The target is the large ribosomal subunit protein uL23 from Ruegeria pomeroyi.

Target sequence: MSAKAQHYDVIRKPIITEKSTMASENGAVVFEVSIDSNKPQIKEAVESLFGVKVKAVNTTITKGKVKRFRGQLGKRKDVKKAYVTLEEGNTIDVSTGL

Starting antibody Fv, heavy and light variable domains: VH: QVQLVQSGAEVKKPGSSVKVSCKASGGIFRRSVISWVRQAPGQGLEWMGGIMIIYELINYAQKFQGRVTITADESTSTAYMELSSLRSEDTAVYYCARREGPSEDDAAKTIWGQGTMVTVSS VL: DIQMTQSPSTLSASVGDRVTITCRASQSIIYNFAWYQQKPGKAPKLLIYKASSLQSGVPSRFSGSGSGTEFTLTISSLQPDDFATYYCQQNSVLRWTFGGGTKVEIK

Predicted complex (target, then binder):
Amino acid sequence: MSAKAQHYDVIRKPIITEKSTMASENGAVVFEVSIDSNKPQIKEAVESLFGVKVKAVNTTITKGKVKRFRGQLGKRKDVKKAYVTLEEGNTIDVSTGL
Amino acid sequence: QVQLVQSGAEVKKPGSSVKVSCKASGGIFRRSVISWVRQAPGQGLEWMGGIMIIYELINYAQKFQGRVTITADESTSTAYMELSSLRSEDTAVYYCARREGPSEDDAAKTIWGQGTMVTVSS
Amino acid sequence: DIQMTQSPSTLSASVGDRVTITCRASQSIIYNFAWYQQKPGKAPKLLIYKASSLQSGVPSRFSGSGSGTEFTLTISSLQPDDFATYYCQQNSVLRWTFGGGTKVEIK
């Protein structure tokens, strides 16, 4: 699959804690994604950007904290995360290089 | 046309470092994946590592972990590979290779730089 | 960590011969497999991508086949321009592995 410009809009940044361990464990590769994205869009974006086959996508939304500033309520932005499970034989092995 | 132009040949002493540059033209640089591959005289191709520029994601081959540093500068459309603690067996041609970004329909296409000869001798 | 075992390491052939080069992967590969040709002093040239797709400008005498852990590059009728070294490659986005190479020499 070829990467498309819109795929970079869906996948905001990967969340990588350990290089190869995410690929070799029965865990998921985690991405911060666009709040407006849906599971099919996330699957397509990950497959195109990383050249892999996706088995499943699960998403969560972390609500922004409500904070007071001079008696007014403000809300930080919500963050959507995608937990992407790859088909057998597929990996995304990366490090941030610290 | 997309091109990669690498820095010139270098002669280095053991224990020193070398930093090879790879200037890209054409396409959208920040959407590139740049890999570094070396080839010792008479030997095969050996992947050293790569960077997915837009996400600043870097992966190094195990053999070079701890000695190689890969970076990119979007303002100059240039990727860099630095190899430290050089030894005679690091004498090789070093290539950068660019995987085309989403403006191309064929993400499998890879464009190669011309290569940079690094000679490590005492 | 994928290992690529390429055979043979050297092959002597004549113009017109059918040439077959084999590459075996330590893990199953679906899409991220390629074949390269390299001549002395030159950067590698992509021949086949996605295991069997012919790169633009590459003669139709080149073909790739295989899936999973075993892949084959075939040159149906060797031409003088085909005397070179050939490499198989696994090319996930941020992890590449090359086979050891096959040098095709004039007999």
């Amino acid at each position: 699959m070829s990467a498309k410009a819109q795929h970079y809009d869906v996948i905001r940044k990967p969340i990588i804690t350990e290089k190869s361990t995410m690929a070799s464990e029965n865990g998921a590769v985690v991405f911060e994604v666009s709040i407006d994205s849906n599971k099919p869009q996330i699957k397509e974006a990950v497959e195109s950007l990383f050249g892999v086959k996706v088995k499943a996508v699960n998403t969560t939304i972390t609500k922004g904290k409500v904070k007071r500033f001079r008696g007014q309520l403000g809300k930080r932005k919500d963050v959507k995360k995608a937990y992407v499970t790859l088909e057998e034989g597929n990996t995304i092995d990366v490090s941030t290089g610290l | 046309q997309v091109q990669l132009v690498q820095s010139g040949a270098e002669v280095k002493k053991p224990g020193s470092s070398v930093k090879v540059s790879c200037k890209a033209s054409g396409g959208i640089f920040r959407r590139s994946v740049i890999s570094w591959v070396r080839q010792a005289p008479g030997q095969g191709l050996e992947w050293m590592g790569g960077i997915m520029i837009i996400y600043e994601l870097i992966n190094y081959a195990q053999k070079f972990q701890g000695r190689v540093t890969i970076t990119a500068d979007e303002s100059t459309s240039t990727a860099y590979m630095e190899l430290s603690s050089l030894r005679s067996e690091d004498t090789a041609v070093y290539y950068c290779a660019r995987r085309e970004g989403p403006s191309e329909d064929d993400a499998a296409k890879t464009i190669w730089g011309q290569g940079t000869m690094v000679t490590v001798s005492s | 960590d994928i290992q690529m075992t390429q055979s043979p390491s050297t092959l002597s052939a004549s113009v017109g011969d059918r040439v077959t080069i084999t590459c075996r992967a330590s893990q199953s590969i679906i899409y991220n497999f390629a074949w390269y040709q390299q001549k002395p002093g030159k950067a590698p040239k992509l021949l086949i991508y996605k295991a069997s797709s012919l790169q633009s400008g590459v003669p139709s005498r080149f073909s790739g086949s295989g899936s999973g852990t075993e892949f084959t590059l075939t040159i149906s009728s060797l031409q003088p321009d085909d005397f070179a070294t050939y490499y198989c490659q696994q090319n996930s986005v941020l992890r590449w592995t090359f086979g050891g190479g096959t040098k095709v020499e004039i007999k």

Every structure and binding effect described here is a computational prediction, not a measurement.

Is H:I54L predicted to help or hurt binding? (H: and L: mark the antibody's heavy and light chains, each numbered sequentially; unprefixed residues belong to the target.) H:I54, in CDR-H2, rests against Y8. The mutation hurts badly, leaving no reliable model of the complex. Leucine is just as greasy as isoleucine but branches farther from the backbone, so shape may matter here. The starting design remains the running best.

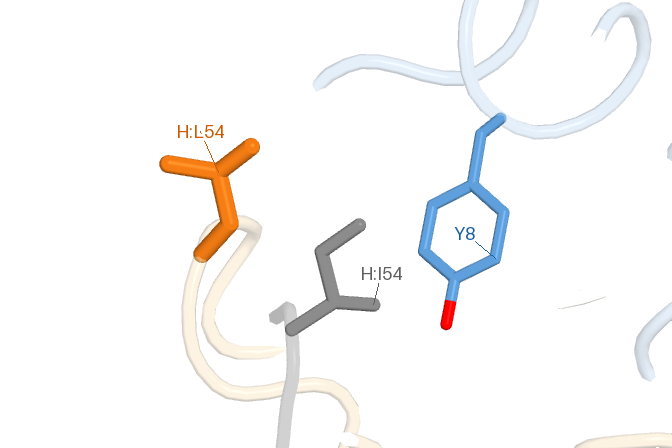
H:I54L beside Y8, with the old side chain in gray, the new one in orange and target residues in blue. Dashes in these pictures mark polar contacts in a single prediction; the text follows the consensus of the predictions, so the two can differ.

Does the antibody attach better in the model after H:P102L? This CDR-H3 proline sits against A3. No, it is predicted to attach far less well, and no convincing pose emerges. Proline restricts the backbone, so leucine may leave the loop too loose to hold its shape. The mutation is dropped.

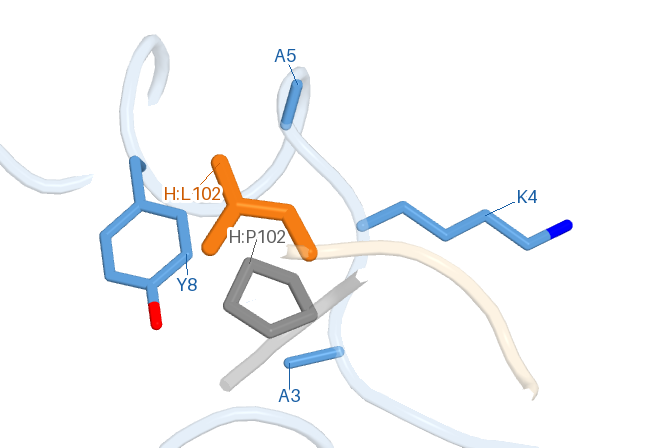
H:P102L with A3, K4, A5 and Y8.

Is H:Y55F favourable or unfavourable for predicted binding? The CDR-H2 tyrosine nestles among Y8, I11, R12, K13, P14, L49 and F50, and hydrogen-bonds to the backbone of I11. The change is strongly unfavourable, and the antibody can no longer be placed with confidence. Phenylalanine lacks only the hydroxyl, which points to that hydrogen bond as an anchor. The tyrosine stays.

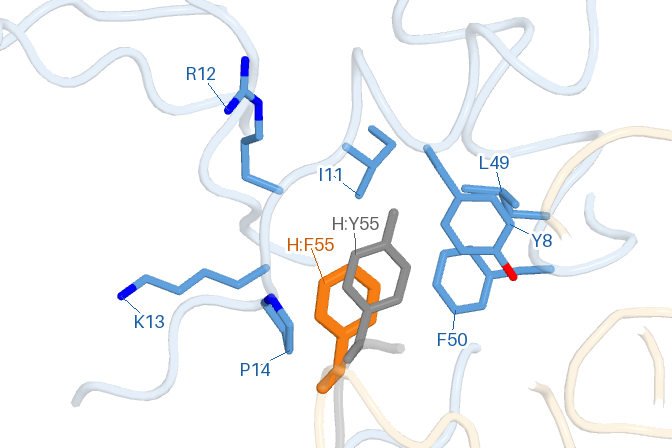
H:Y55F among Y8, I11, R12, K13, P14, L49 and F50.

What does H:I58W do to predicted binding? H:I58, also in CDR-H2, makes a backbone hydrogen bond to S95. The mutation helps, and this variant becomes the running best. Tryptophan retains a backbone pairing with S95 and also lies against S95 and G97, while H:P102 loses touch with A3. The broad ring probably covers a stretch of the target's tail that isoleucine leaves unused.

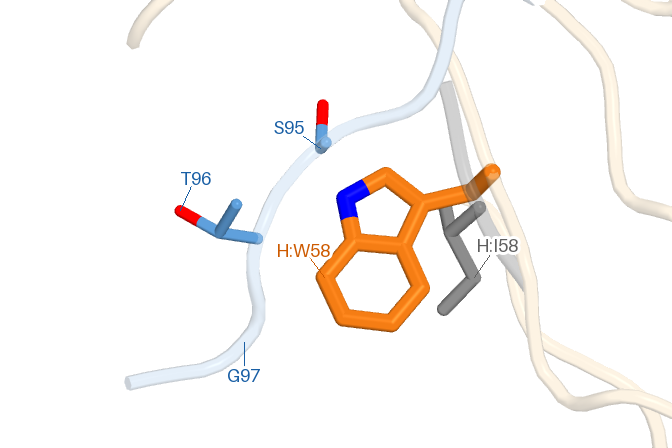
H:I58W alongside S95, T96 and G97.

With the tryptophan in place, is attachment expected to improve after H:E104D? The CDR-H3 glutamate only grazes G51. Yes, the prediction is better, and the mutation is carried forward. The aspartate has no consistent target contact of its own. The gains are in CDR-L1, where L:I30 meets G89 and N90, and L:Y31 hydrogen-bonds to the backbone of T91. Shortening the acidic side chain may let the antibody settle differently, but local contacts don't explain the result.

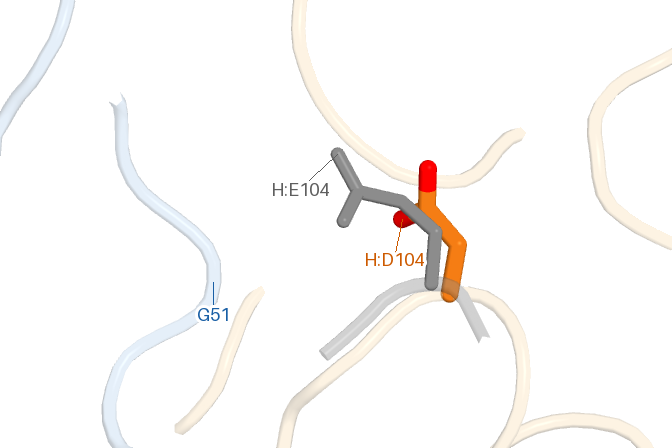
H:E104D near G51.

How does the model treat L:Y31T, which replaces the tyrosine now bonded to the backbone of T91? It is unfavourable for predicted binding and is set aside. Threonine makes no lasting contact, and L:I30 comes away from G89 and N90. Although threonine also has a hydroxyl, it is probably too short to bridge the gap.

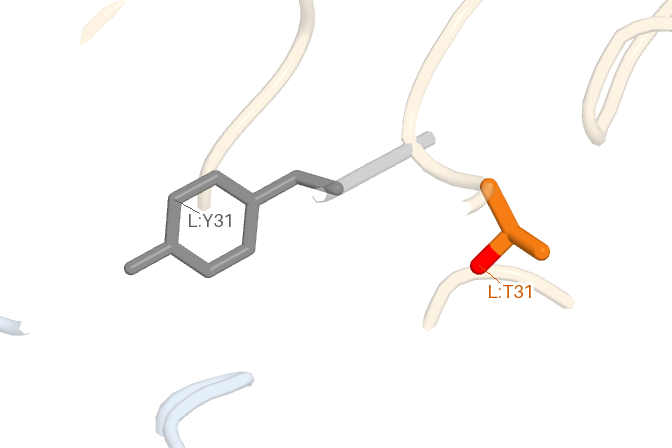
L:Y31T, with the old binder laid onto the new pose and no target residue close enough to draw.

Does H:Y55F help or hurt on the current running best? The tyrosine still touches Y8, I11 through P14, L49 and F50, and still bonds to the I11 backbone. It hurts predicted binding, though less severely than before, and is rejected. This time a pose survives. The ring keeps its neighbours apart from Y8, and H:W58 picks up T96, but the hydrogen bond is gone. With most of the packing preserved, the missing hydroxyl is again the likely cause.

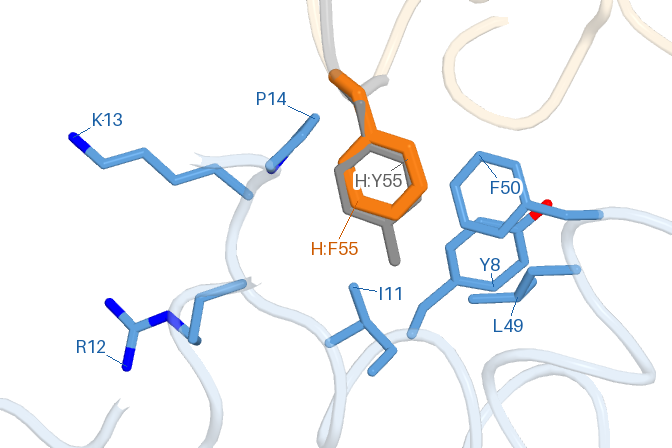
H:Y55F in the site formed by Y8, I11, R12, K13, P14, L49 and F50.

Do H:G101P and H:P102R together improve the modelled attachment? In CDR-H3, the glycine brushes K4 and the proline now lies against L49 and F50. No, it is about as before, so neither is kept. The new H:P101 contacts L49, H:R102 just reaches K4, and H:W58 adds T96. The proline has in effect moved back one position, where it may supply similar stiffness and packing, although the pair cannot be judged separately.

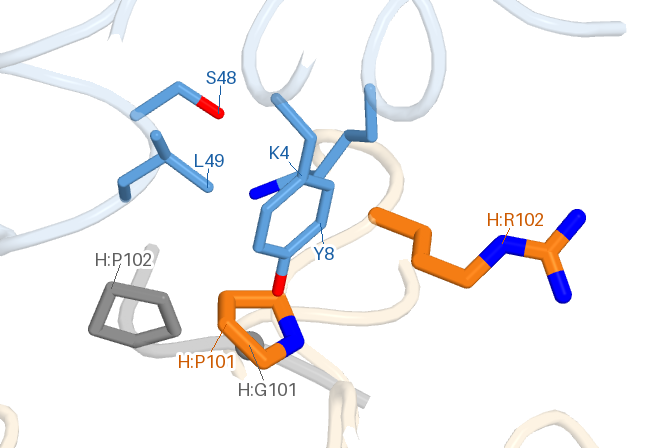
H:G101P and H:P102R near K4, Y8, S48 and L49, with the old binder laid onto the new pose.

Is L:L94A favourable or unfavourable in the prediction? This CDR-L3 leucine has only glancing contact with D93 and V94. It is unfavourable, and leucine is retained. Alanine skims V94 alone, while H:W58 gains T96. Such small contact changes hardly account for the loss; perhaps the leucine supports the surrounding antibody loops.

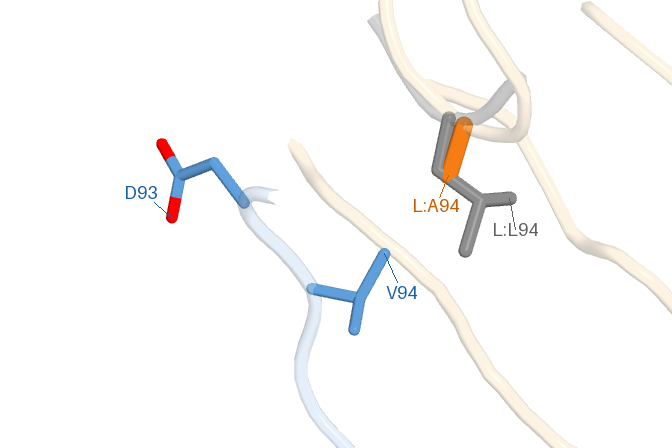
L:L94A next to D93 and V94.

Next door, does L:R95P help or hurt? The arginine forms a salt bridge with D93. It hurts predicted binding severely, yields no trustworthy pose and is discarded. Proline removes the positive charge facing the aspartate and also constrains the CDR-L3 backbone. Either could be responsible.

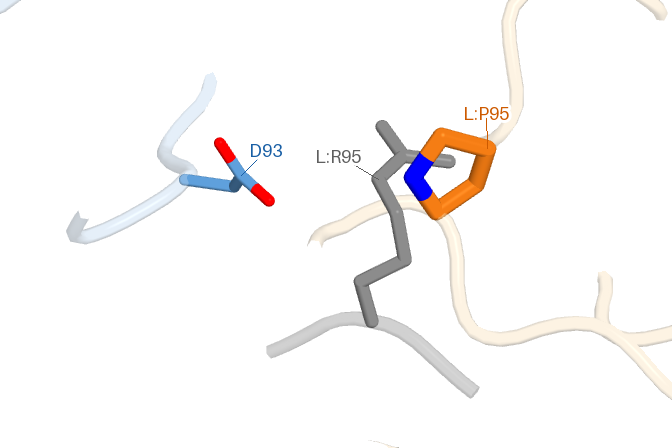
L:R95P and D93, with the variant laid onto the earlier design's pose.

Does H:P102L give better attachment now that the proline sits against L49 and F50? No, predicted attachment is again far weaker, and the proline stays. Leucine holds only F50, and the losses spread: H:Y55 leaves Y8 and L49, and L:I30 leaves G89. This suggests that the proline shapes the loop in a way other contacts depend on. The neutral variant with arginine here had a proline one position earlier, which this one lacks.

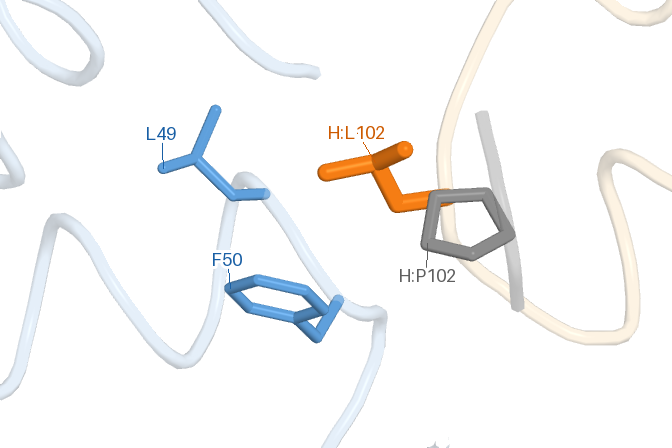
H:P102L by L49 and F50, with the old binder laid onto the new pose.

Is the CDR-H3 pair H:E100D and H:S103Q favourable or unfavourable? The glutamate is in marginal contact with Y8, and the serine with K4, S48 and G51. The pair is predicted to be favourable and joins the running best. H:D100 has no stable target contact, but H:Q103 pairs backbone to backbone with S48 and lies against F50 and G51. H:D104 now hydrogen-bonds to S48 too, through both backbone and side chain. H:P102 trades F50 for Y8, while H:Y55 gives up Y8 and L:I30 gives up G89. The loop seems to seat more firmly on the end of the helix around S48, though neither mutation can take the credit alone.

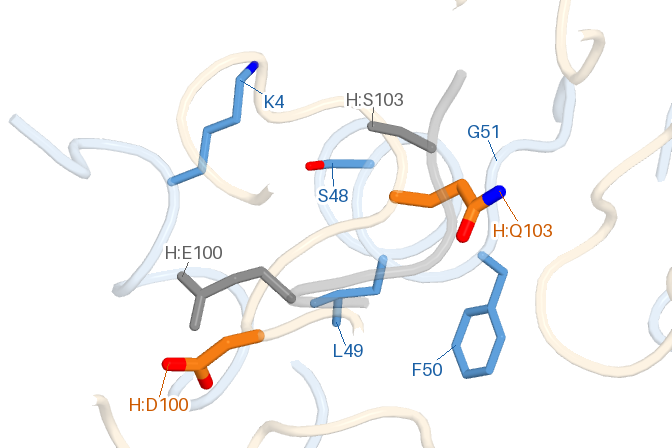
H:E100D and H:S103Q with K4, S48, L49, F50 and G51.

Is H:D105H expected to help or hurt? This CDR-H3 aspartate hydrogen-bonds to S2 and rests against K4. It hurts the prediction greatly and is not adopted. The pose shifts, leaving histidine faintly touching E44. H:Q103 loses its backbone bond to S48, and H:Y55 loses L49. H:N59 swaps packing on D93 for a bond to its backbone and H:W58 gains T96 and G97, evidently without making up the difference. A small acid probably suits the lysine-bearing N-terminus better than a bulkier, mostly neutral ring.

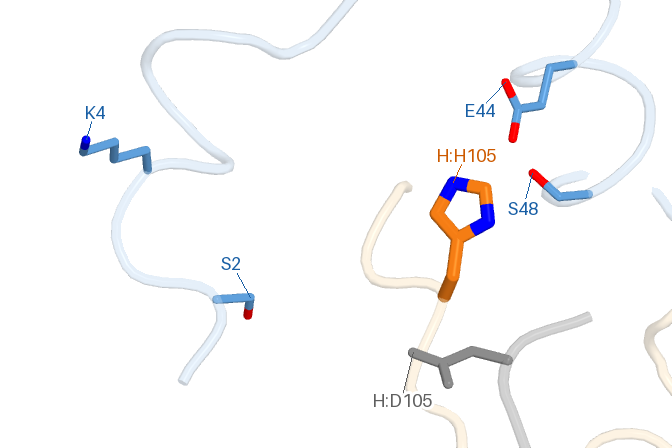
H:D105H with S2, K4, E44 and S48.

Does the antibody attach better with H:R31Y and H:D104N? The CDR-H1 arginine leans on Y8, while the aspartate packs against K4 and S48, forms a salt bridge with K4 and hydrogen-bonds to S48. No, the prediction is about the same, and the running best stands. Tyrosine takes over the Y8 contact. Asparagine loses the salt bridge but keeps the backbone pairing with S48 and bonds to the backbone of E47. H:Q103 adds a backbone bond to L49, and H:W58 touches T96. New hydrogen bonds may offset the lost charge, or the two mutations may cancel.

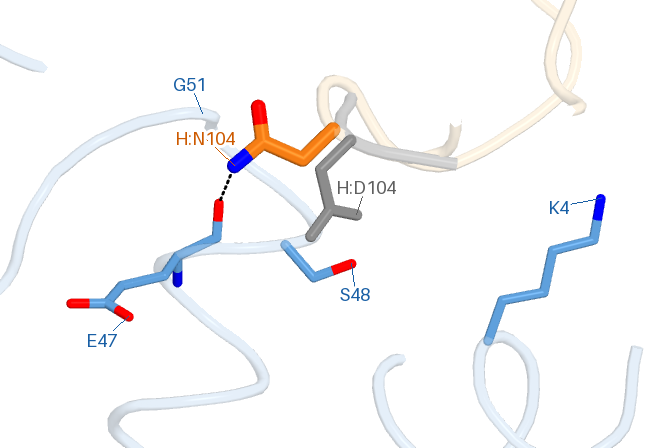
H:D104N near K4, E47, S48 and G51.

Is H:M52F favourable or unfavourable? The CDR-H2 methionine lies against F50. Neither: it looks neutral for predicted binding and is left out. Phenylalanine keeps F50 and also reaches Y8. This aromatic patch appears to accept either hydrophobic side chain, and the added contact brings no clear benefit.

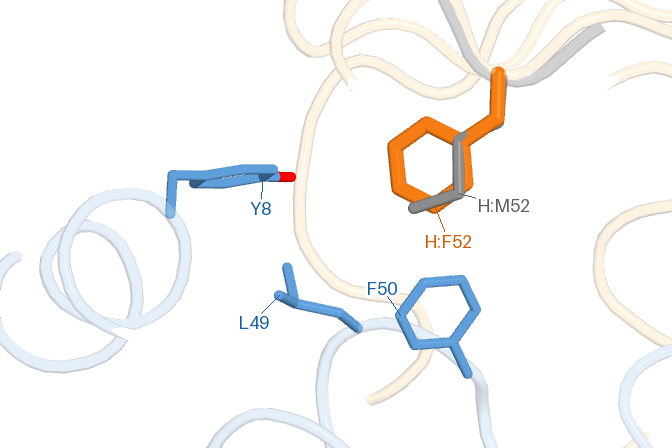
H:M52F with Y8, L49 and F50.

Do H:L57I and H:D105L help or hurt? The CDR-H2 leucine touches P14, F50 and V94, and the aspartate engages S2 and K4. Together they hurt predicted binding heavily, so both are dropped. Isoleucine keeps P14 and V94 but misses F50, and H:L105 finds no regular partner. H:N59 slips off D93 and V94, and H:Q103 loses its backbone bond to S48, although H:W58 gains T96. Either mutation could be at fault, but the histidine variant broke the same S48 bond, which casts suspicion on losing the aspartate.

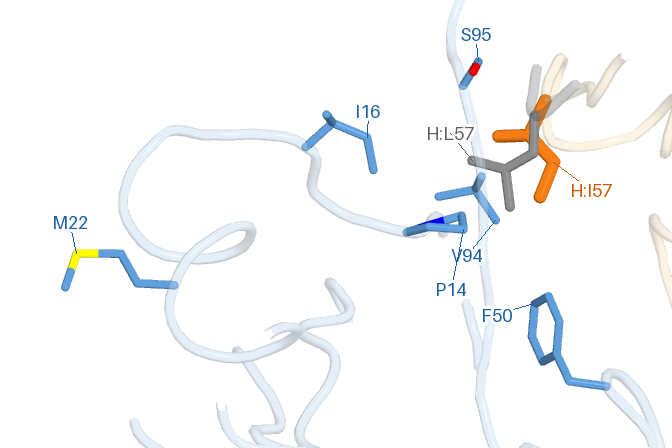
H:L57I with P14, I16, M22, F50, V94 and S95.

The best design overall carries H:I58W, H:E100D, H:S103Q and H:E104D, with the light chain unchanged. It is predicted to bind far better than the starting antibody, and its interface is modelled with confidence.

Final sequence: VH: QVQLVQSGAEVKKPGSSVKVSCKASGGIFRRSVISWVRQAPGQGLEWMGGIMIIYELWNYAQKFQGRVTITADESTSTAYMELSSLRSEDTAVYYCARRDGPQDDDAAKTIWGQGTMVTVSS VL: DIQMTQSPSTLSASVGDRVTITCRASQSIIYNFAWYQQKPGKAPKLLIYKASSLQSGVPSRFSGSGSGTEFTLTISSLQPDDFATYYCQQNSVLRWTFGGGTKVEIK

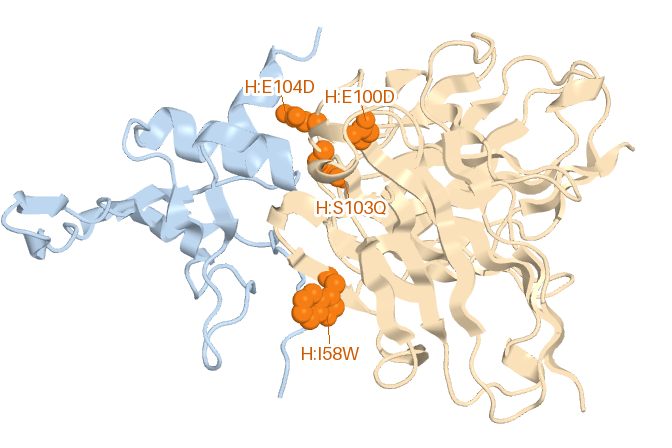
The whole final complex, with the target in pale blue, the binder in pale orange and side chains that differ from the start as orange spheres.

The predictions favour a binder that covers the hydrophobic patch around Y8, P14, L49 and F50 and secures it with hydrogen bonds to the target's backbone. Central to this is tyrosine at H:55, whose hydroxyl reaches I11. Around it sit isoleucine at H:54 against Y8, leucine at H:57 against P14, F50 and V94, and methionine or phenylalanine at H:52 against F50. At the target's tail, the models prefer a broad tryptophan at H:58 beside S95.

In CDR-H3, they favour proline at H:102 (or at H:101 with arginine following), backbone pairing with S48 from H:Q103 and H:D104, and aspartate at H:105 facing S2 and K4. A short polar side chain seems to suit H:104. On the light chain, they favour keeping L:Y31, which ends up against G51, along with L:L94 and L:R95 near D93.

The changes to avoid, by these predictions, are removing the H:Y55 hydroxyl, putting leucine at H:54 or H:102, giving up the acid at H:105, shrinking L:Y31 or L:L94, and placing proline at L:95. Even swaps that look conservative can be costly in the modelled complex when they alter a side chain's branching or remove a single hydroxyl.